The binder covers a surface of a Bacillota dienelactone hydrolase domain-containing protein where a helix with exposed hydrophobic side chains lies beside acidic loops and an arginine-bearing stretch. The binder is a nanobody, and residues are numbered sequentially along each chain, not by an antibody scheme. Every structure and outcome here is a computed prediction, with no experimental check.

Target: MDNAIVFKCNSDTVIIVLHEIYGINNHIRKICEMLANGKNDVICPNLLLPSQSFSPEEEVIAYKNFIQNVGFSFAQQQVEKLSLKIRNDYKYRFIIGYSIGATLAWLCSQREGLYNGIVGFYGSRIRDYKDIVPKCPTLLFFPRKEEAFDINSLTQELSTKEDISIVQVNALHGFADPWSSNYCSEVSEETIRKTIDFINRQRQ

Starting nanobody: QLQLVESGGGLVQAGGSLRLSCTASGSATYMGWFRQGPGKEREFVAYIRVSDGSTYYADSVKGRFTISRDNAKNTLYLQMNSLKSEDTAVYYCAAFFGGGDGIFVWGKGTRVTVSS

Predicted complex (target, then binder):
Amino acid sequence: MDNAIVFKCNSDTVIIVLHEIYGINNHIRKICEMLANGKNDVICPNLLLPSQSFSPEEEVIAYKNFIQNVGFSFAQQQVEKLSLKIRNDYKYRFIIGYSIGATLAWLCSQREGLYNGIVGFYGSRIRDYKDIVPKCPTLLFFPRKEEAFDINSLTQELSTKEDISIVQVNALHGFADPWSSNYCSEVSEETIRKTIDFINRQRQ
Amino acid sequence: QLQLVESGGGLVQAGGSLRLSCTASGSATYMGWFRQGPGKEREFVAYIRVSDGSTYYADSVKGRFTISRDNAKNTLYLQMNSLKSEDTAVYYCAAFFGGGDGIFVWGKGTRVTVSS
């Protein structure tokens, strides 16, 4: 895995972190370090083709690059390939994804027996894949609104599915990223705590 | 729903100039222009961030094209100078709603043909 983040500490748990359209940036590095914290093995694959990163000013180009050169289907296959390769190395496997990474975590949740849980932050494209049935515990954080679609309609529909916890927060898309203009430290800290509690509950 | 209507396309001689307009029924995070030449994929030309007016250009058009926006008329412009035959394309106005896994809204396009 060229240009991936890898933290290893001989844990029985691996957390796969899925980045945003920008690739592996300071936000993702910070989250990976925090989740590892000497307690978990952490892997963040570089999902972009070619391997690269984009600045916040390059949002339009970064999104176009993802859609044109990668796409959700191919990225999902790469995440699942990684997961199968390491399956027997860990007792527990989790995915935590942000934005497009949250949608990928959602797509991966349909694989029975591969993951002990997934967590998604502001996965707005989940609205295009509402018909999947998660096969593991699923925790999704959504902002109070999205400009492109009715977030309340999405969360209401997802709430009818088994093993899904929906947490809609009083913040905007990108609230967990300290380098985003929408960063909200209180909400970011709360959702990280809920993520850690979720992971701990699944390891029993 | 946001609607985008382009105008100003046409036939122009190499070295000439042309100005494209795009009227929008609302606002977005970014507004811009893409183009699709014969047998090619749709490619980025220029965009502007609505909140602060910051502009971004493809290398192939830097110094020749200028993007601008009239906030009062909700209209996006592309001034194209020193046109070349390789600038021949259908030009699409685009609006982009950011926030991670973003949304494009496209106009129907306006054709620009640059003759030698």

At the start, the nanobody's Tyr30, Phe34, Phe44, Tyr47, Phe96 and Phe104 cover the target helix from Glu59 to Lys64. Its CDR3 loop reaches toward target Ser99, Arg125 and His173, largely through backbone hydrogen bonds.

The first mutant, Gly99→Thr, is expected to be a weaker binder than the start. The glycine backbone hydrogen-bonds to target Glu59 and His173, whereas the mutant has no reliable pose. A branched side chain may be hard to accommodate in this version of the interface.

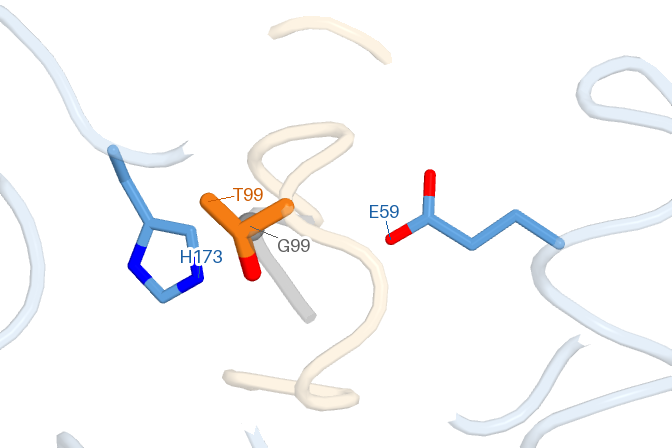
Gly99→Thr beside target Glu59 and His173, with the old residue gray, the new one orange and the target's residues blue. Dashes in these pictures mark polar contacts in a single prediction; only those that persist from model to model count as bonds in the text.

Tyr56→Pro also gives an expected weaker binder. The tyrosine rests against target Glu57, and with proline the nanobody cannot be placed with confidence. Losing the aromatic ring or constraining the backbone could be responsible.

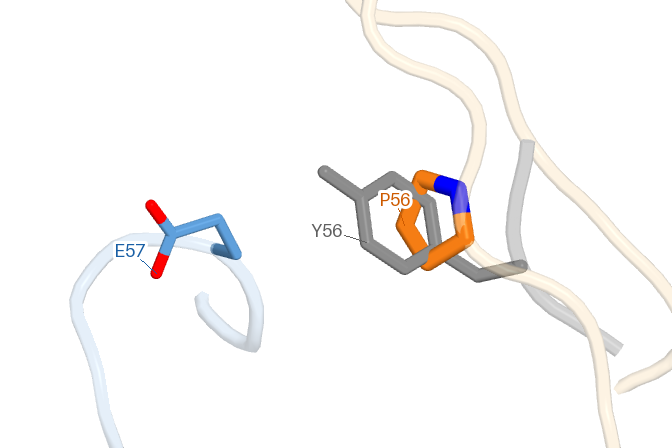
Tyr56→Pro next to target Glu57.

With Gly102→Met, the nanobody is expected to bind more weakly. Gly102 makes backbone hydrogen bonds to target Tyr63 and Arg125. The mutant's docking is uncertain, perhaps because the loop lies too close to the target to admit a long side chain.

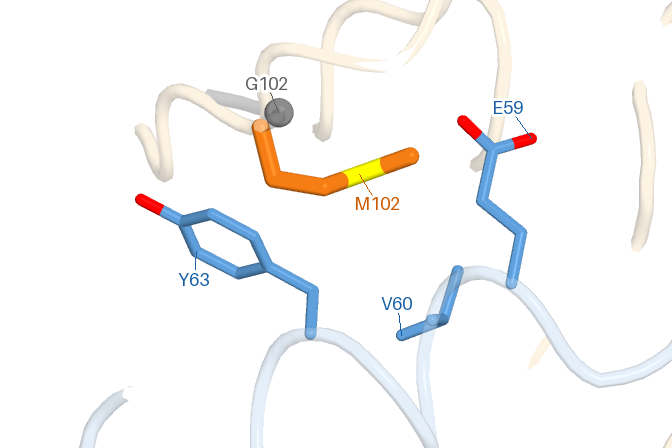
Gly102→Met with target Glu59, Val60 and Tyr63.

Together, Phe97→Trp and Ile103→Pro are expected to make a weaker binder. Phe97 only grazes target Glu147, while Ile103 lies against target Arg127 and Ala148. No dependable pose emerges, and the effects of the larger ring and the proline cannot be separated.

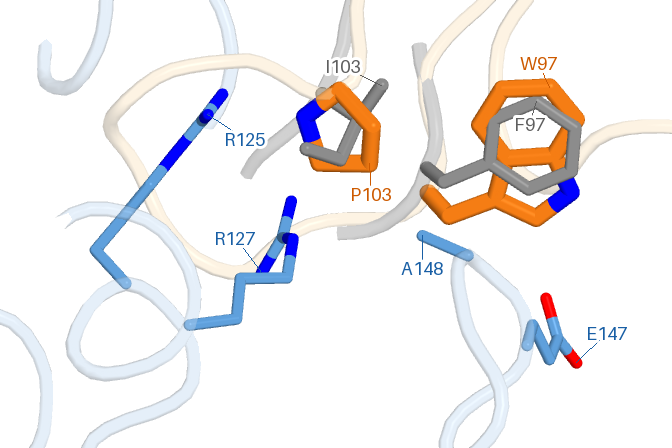
Phe97→Trp and Ile103→Pro, overlaid on the earlier pose, with target Arg125, Arg127, Glu147 and Ala148.

The Phe96→Asn mutant is expected to be a weaker binder, so the start remains the current lead. Phe96 sits on Glu59, Val60 and Tyr63 of the target helix. A small polar amide probably cannot cover that patch as the ring does, though there is no trustworthy pose to confirm this.

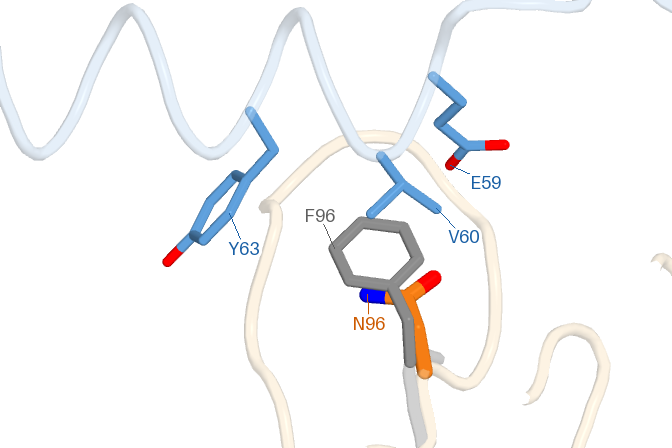
Phe96→Asn, overlaid on the earlier pose, with target Glu59, Val60 and Tyr63.

Combining Tyr47→Asn with Gly99→Thr is expected to yield a stronger binder, and both replacements enter the current lead. Tyr47 hydrogen-bonds to the backbone of target Glu57 and presses on Val60 and Ile61, whereas Asn47 merely brushes Val60. Thr99 packs against target Glu59 and His173 and keeps the backbone bond to His173.

Since threonine alone is unfavorable, the replacement at position 47 appears to change how it fits, perhaps by letting the nanobody settle differently. Asn47 is not tested alone, and its sparse contact does not explain the gain.

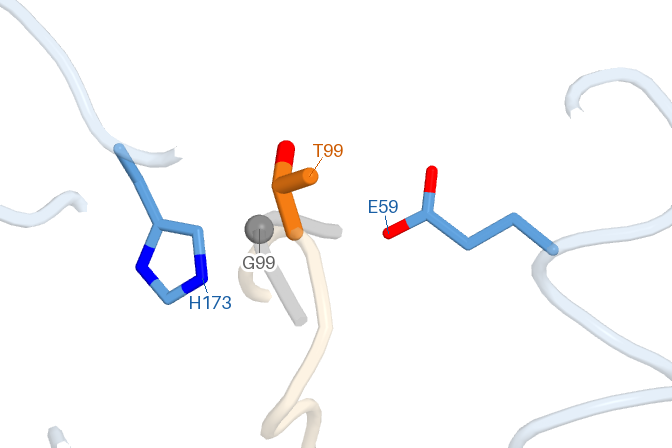
Gly99→Thr with target Glu59 and His173.

A mutant carrying Tyr56→Lys and Ile103→Tyr is expected to be a much weaker binder. In the current lead, Tyr56 lies across target Glu57, Glu58 and Ile61 and hydrogen-bonds to Glu58, while Ile103 only skims target Arg125, Arg127 and Ala148. The mutant has no convincing pose. Lost packing at position 56 is a plausible cause, but so is added bulk at 103.

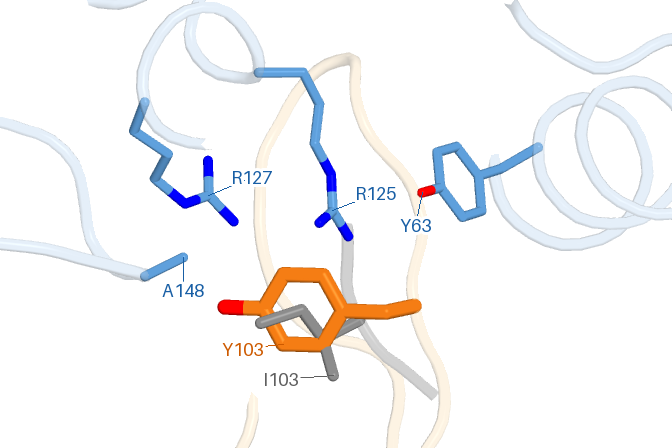
Ile103→Tyr, overlaid on the earlier pose, with target Tyr63, Arg125, Arg127 and Ala148.

For Thr29→Ser, the expectation is a weaker binder. Thr29 hydrogen-bonds to target Glu147. Serine retains a hydroxyl, yet the pose becomes uncertain, which that contact alone does not explain. Threonine's methyl group may help orient the hydroxyl.

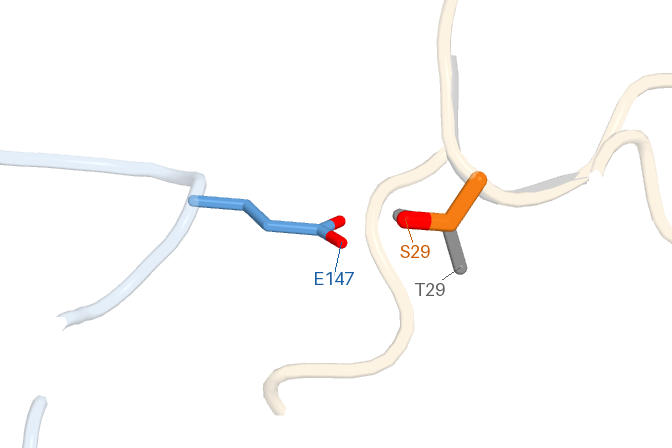
Thr29→Ser, overlaid on the earlier pose, near target Glu147.

Gly100→Gln is expected to produce a stronger binder and is carried forward. The backbone bond to target Glu59 survives, while the new side chain hydrogen-bonds to target Glu20 and Ser99 and packs among Glu20, Ile21, Tyr22 and His173. An amide that both donates and accepts hydrogen bonds seems well suited to this partly polar site. Elsewhere, binder Asp101 trades its contacts with target Ser124 for packing on Tyr63, and binder Phe96 loses touch with target Glu59.

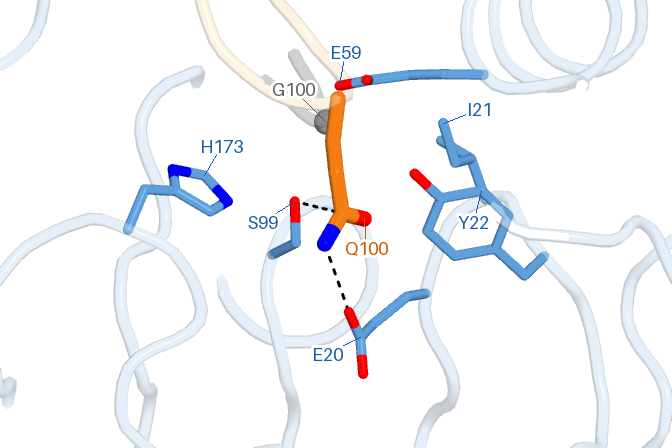
Gly100→Gln among target Glu20, Ile21, Tyr22, Glu59, Ser99 and His173.

On this lead, Tyr56→Pro is expected to give a much weaker binder. Proline cannot reproduce the tyrosine's hydrogen bond to target Glu58 or its reach across Glu57, Glu58 and Ile61. The pose is unresolved, suggesting that nothing here offsets the loss.

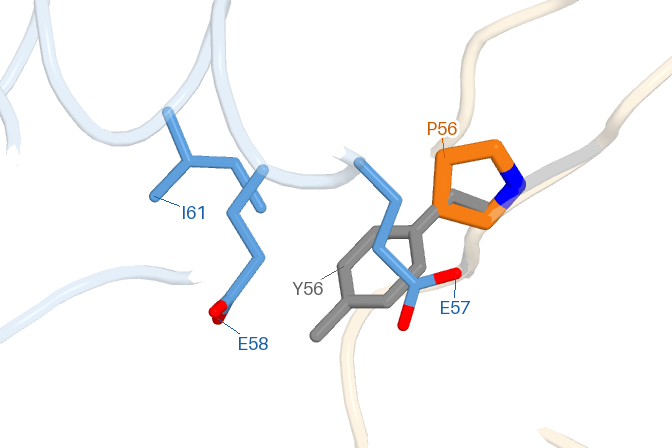
Tyr56→Pro, overlaid on the earlier pose, with target Glu57, Glu58 and Ile61.

The Asp101→Lys mutant is expected to be a stronger binder and becomes the current lead. Aspartate packs against target Tyr63, Ile100 and Arg125 and hydrogen-bonds to Ser124. Lysine keeps only the backbone bond to Arg125 and rests on target Ala148, where its charge may suit the neighboring Glu146 and Glu147.

The pose also shifts, so the benefit may be spread out. Binder Phe44, Phe96 and Thr99 gain packing on target Val60, Glu59 and Ile21, respectively. Meanwhile, binder Tyr56 and Thr99 lose packing on target Glu57 and His173, and Gln100 loses its bond to target Glu20.

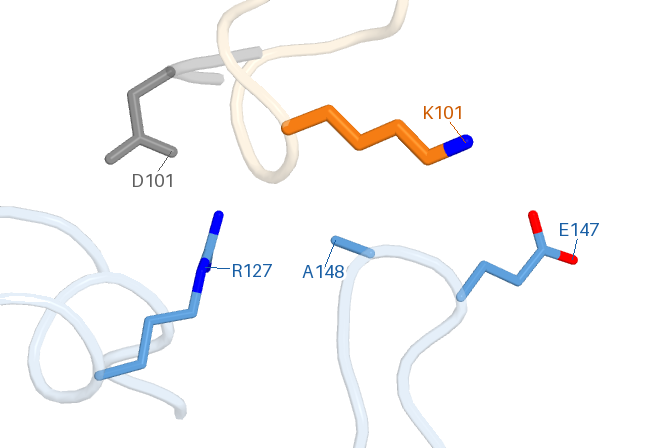
Asp101→Lys, with the old binder overlaid on the new pose, near target Arg127, Glu147 and Ala148.

When Tyr56→Pro is applied to the lysine-bearing lead, a much weaker binder is expected. The tyrosine still hydrogen-bonds to target Glu58 and lies against Glu58 and Ile61. The shifted interface apparently still depends on it, since the mutant finds no reliable placement.

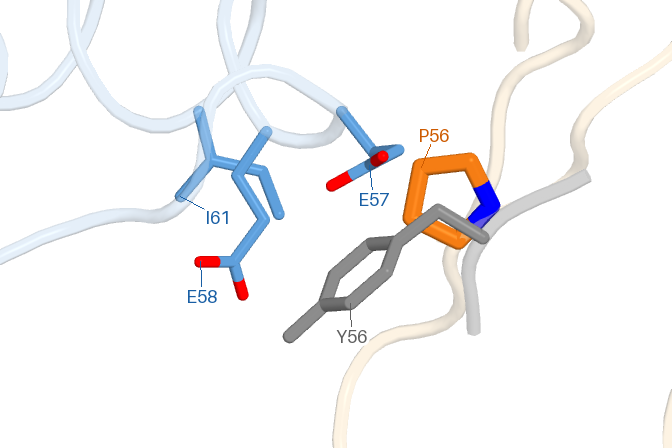
Tyr56→Pro beside target Glu57, Glu58 and Ile61.

Pairing Asp52→Ser with Tyr56→Pro is likewise expected to make a much weaker binder. Asp52 has no persistent contact with the target, and the mutant's pose is uncertain. Serine seems to offer nothing in exchange for the tyrosine's hold on target Glu58 and Ile61.

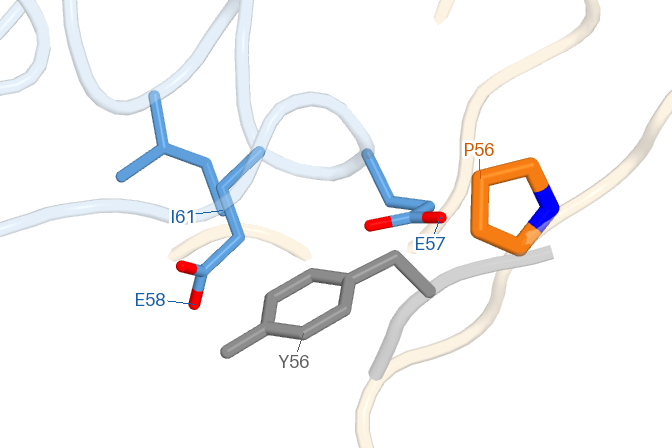
Tyr56→Pro with target Glu57, Glu58 and Ile61.

Thr99→Val is expected to leave a weaker binder. Valine has nearly the same shape, keeps the packing on target Ile21 and Tyr63, and packs against Glu59 while retaining the backbone bond to it. However, it lacks the hydroxyl that also bonds to Glu59. Binder Gln100 loses a hydrogen bond to target His173, although Lys101 gains a backbone bond to target Arg127. The comparison suggests that position 99 benefits from side-chain hydrogen bonding.

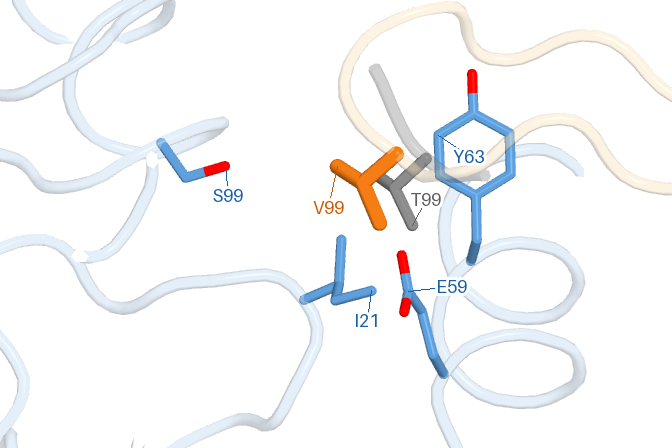
Thr99→Val with target Ile21, Glu59, Tyr63 and Ser99.

With Tyr56→Pro and Thr99→Gln together, the nanobody is expected to be a stronger binder, and both are kept. Pro56 makes only glancing contact with target Glu57 and Glu58. Gln99 preserves threonine's packing and its bonds to target Glu59, adds packing on that residue, and reaches further to hydrogen-bond with target Tyr22 and Ser99. Binder Gln100 loses its bond to target His173, and Gly102 its backbone bond to target Tyr63.

Proline alone is strongly unfavorable on the same lead, so glutamine's polar network probably supplies the gain. Nothing shows that proline itself helps.

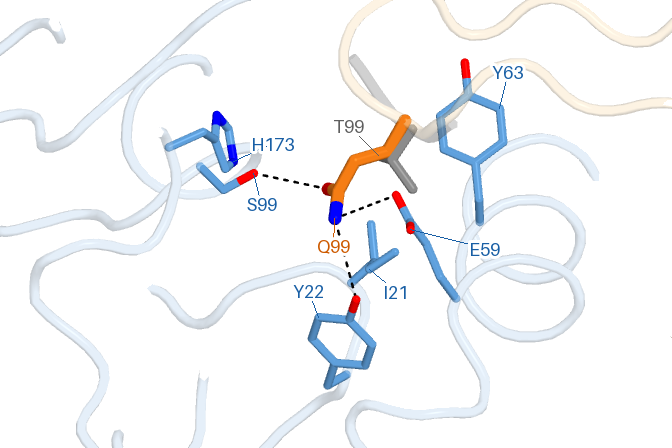
Thr99→Gln among target Ile21, Tyr22, Glu59, Tyr63, Ser99 and His173.

This mutant is the best design overall, carrying Tyr47→Asn, Tyr56→Pro, Gly99→Gln, Gly100→Gln and Asp101→Lys. It is expected to be a much stronger binder than the start, and its interface is modelled with confidence.

Final nanobody: QLQLVESGGGLVQAGGSLRLSCTASGSATYMGWFRQGPGKEREFVANIRVSDGSTPYADSVKGRFTISRDNAKNTLYLQMNSLKSEDTAVYYCAAFFGQQKGIFVWGKGTRVTVSS

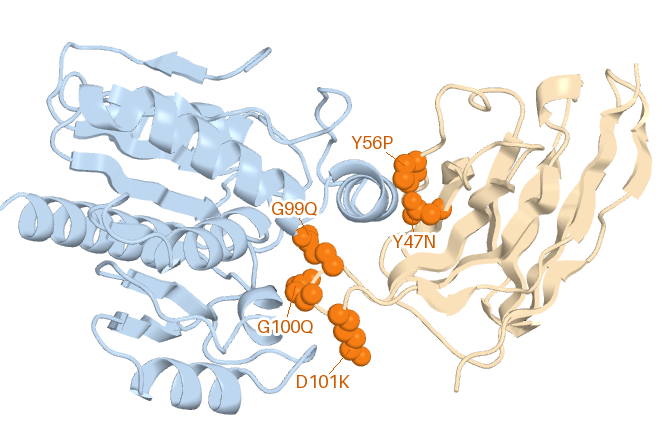
The whole final complex, with the target pale blue, the binder pale orange and the side chains that differ from the start as orange spheres.

The predictions favor a binder that covers the target helix, especially Val60, Ile61, Tyr63 and Lys64, with aromatic side chains. Binder Tyr30, Phe34, Phe44, Phe96, Phe104 and Trp106 provide that cover, supported by hydrogen bonds from Tyr30 to target Glu59 and from binder Glu41 to target Gln68.

In CDR3, they favor a long, neutral, hydrogen-bonding side chain at position 99, reaching target Tyr22, Glu59 and Ser99. Glutamine is preferred to glycine at 100, where it ends up against target His173 with a backbone bond to Arg127. Lysine is preferred to aspartate at 101, beside target Ala148. Gains at 99 appear only with binder Asn47 present, so those positions are best carried together.

The predictions argue against a small polar residue at binder position 96, bulk at 102, serine at 29 and valine at 99. They also favor keeping Tyr56 against target Glu58 and Ile61, since its loss is tolerated only alongside Gln99.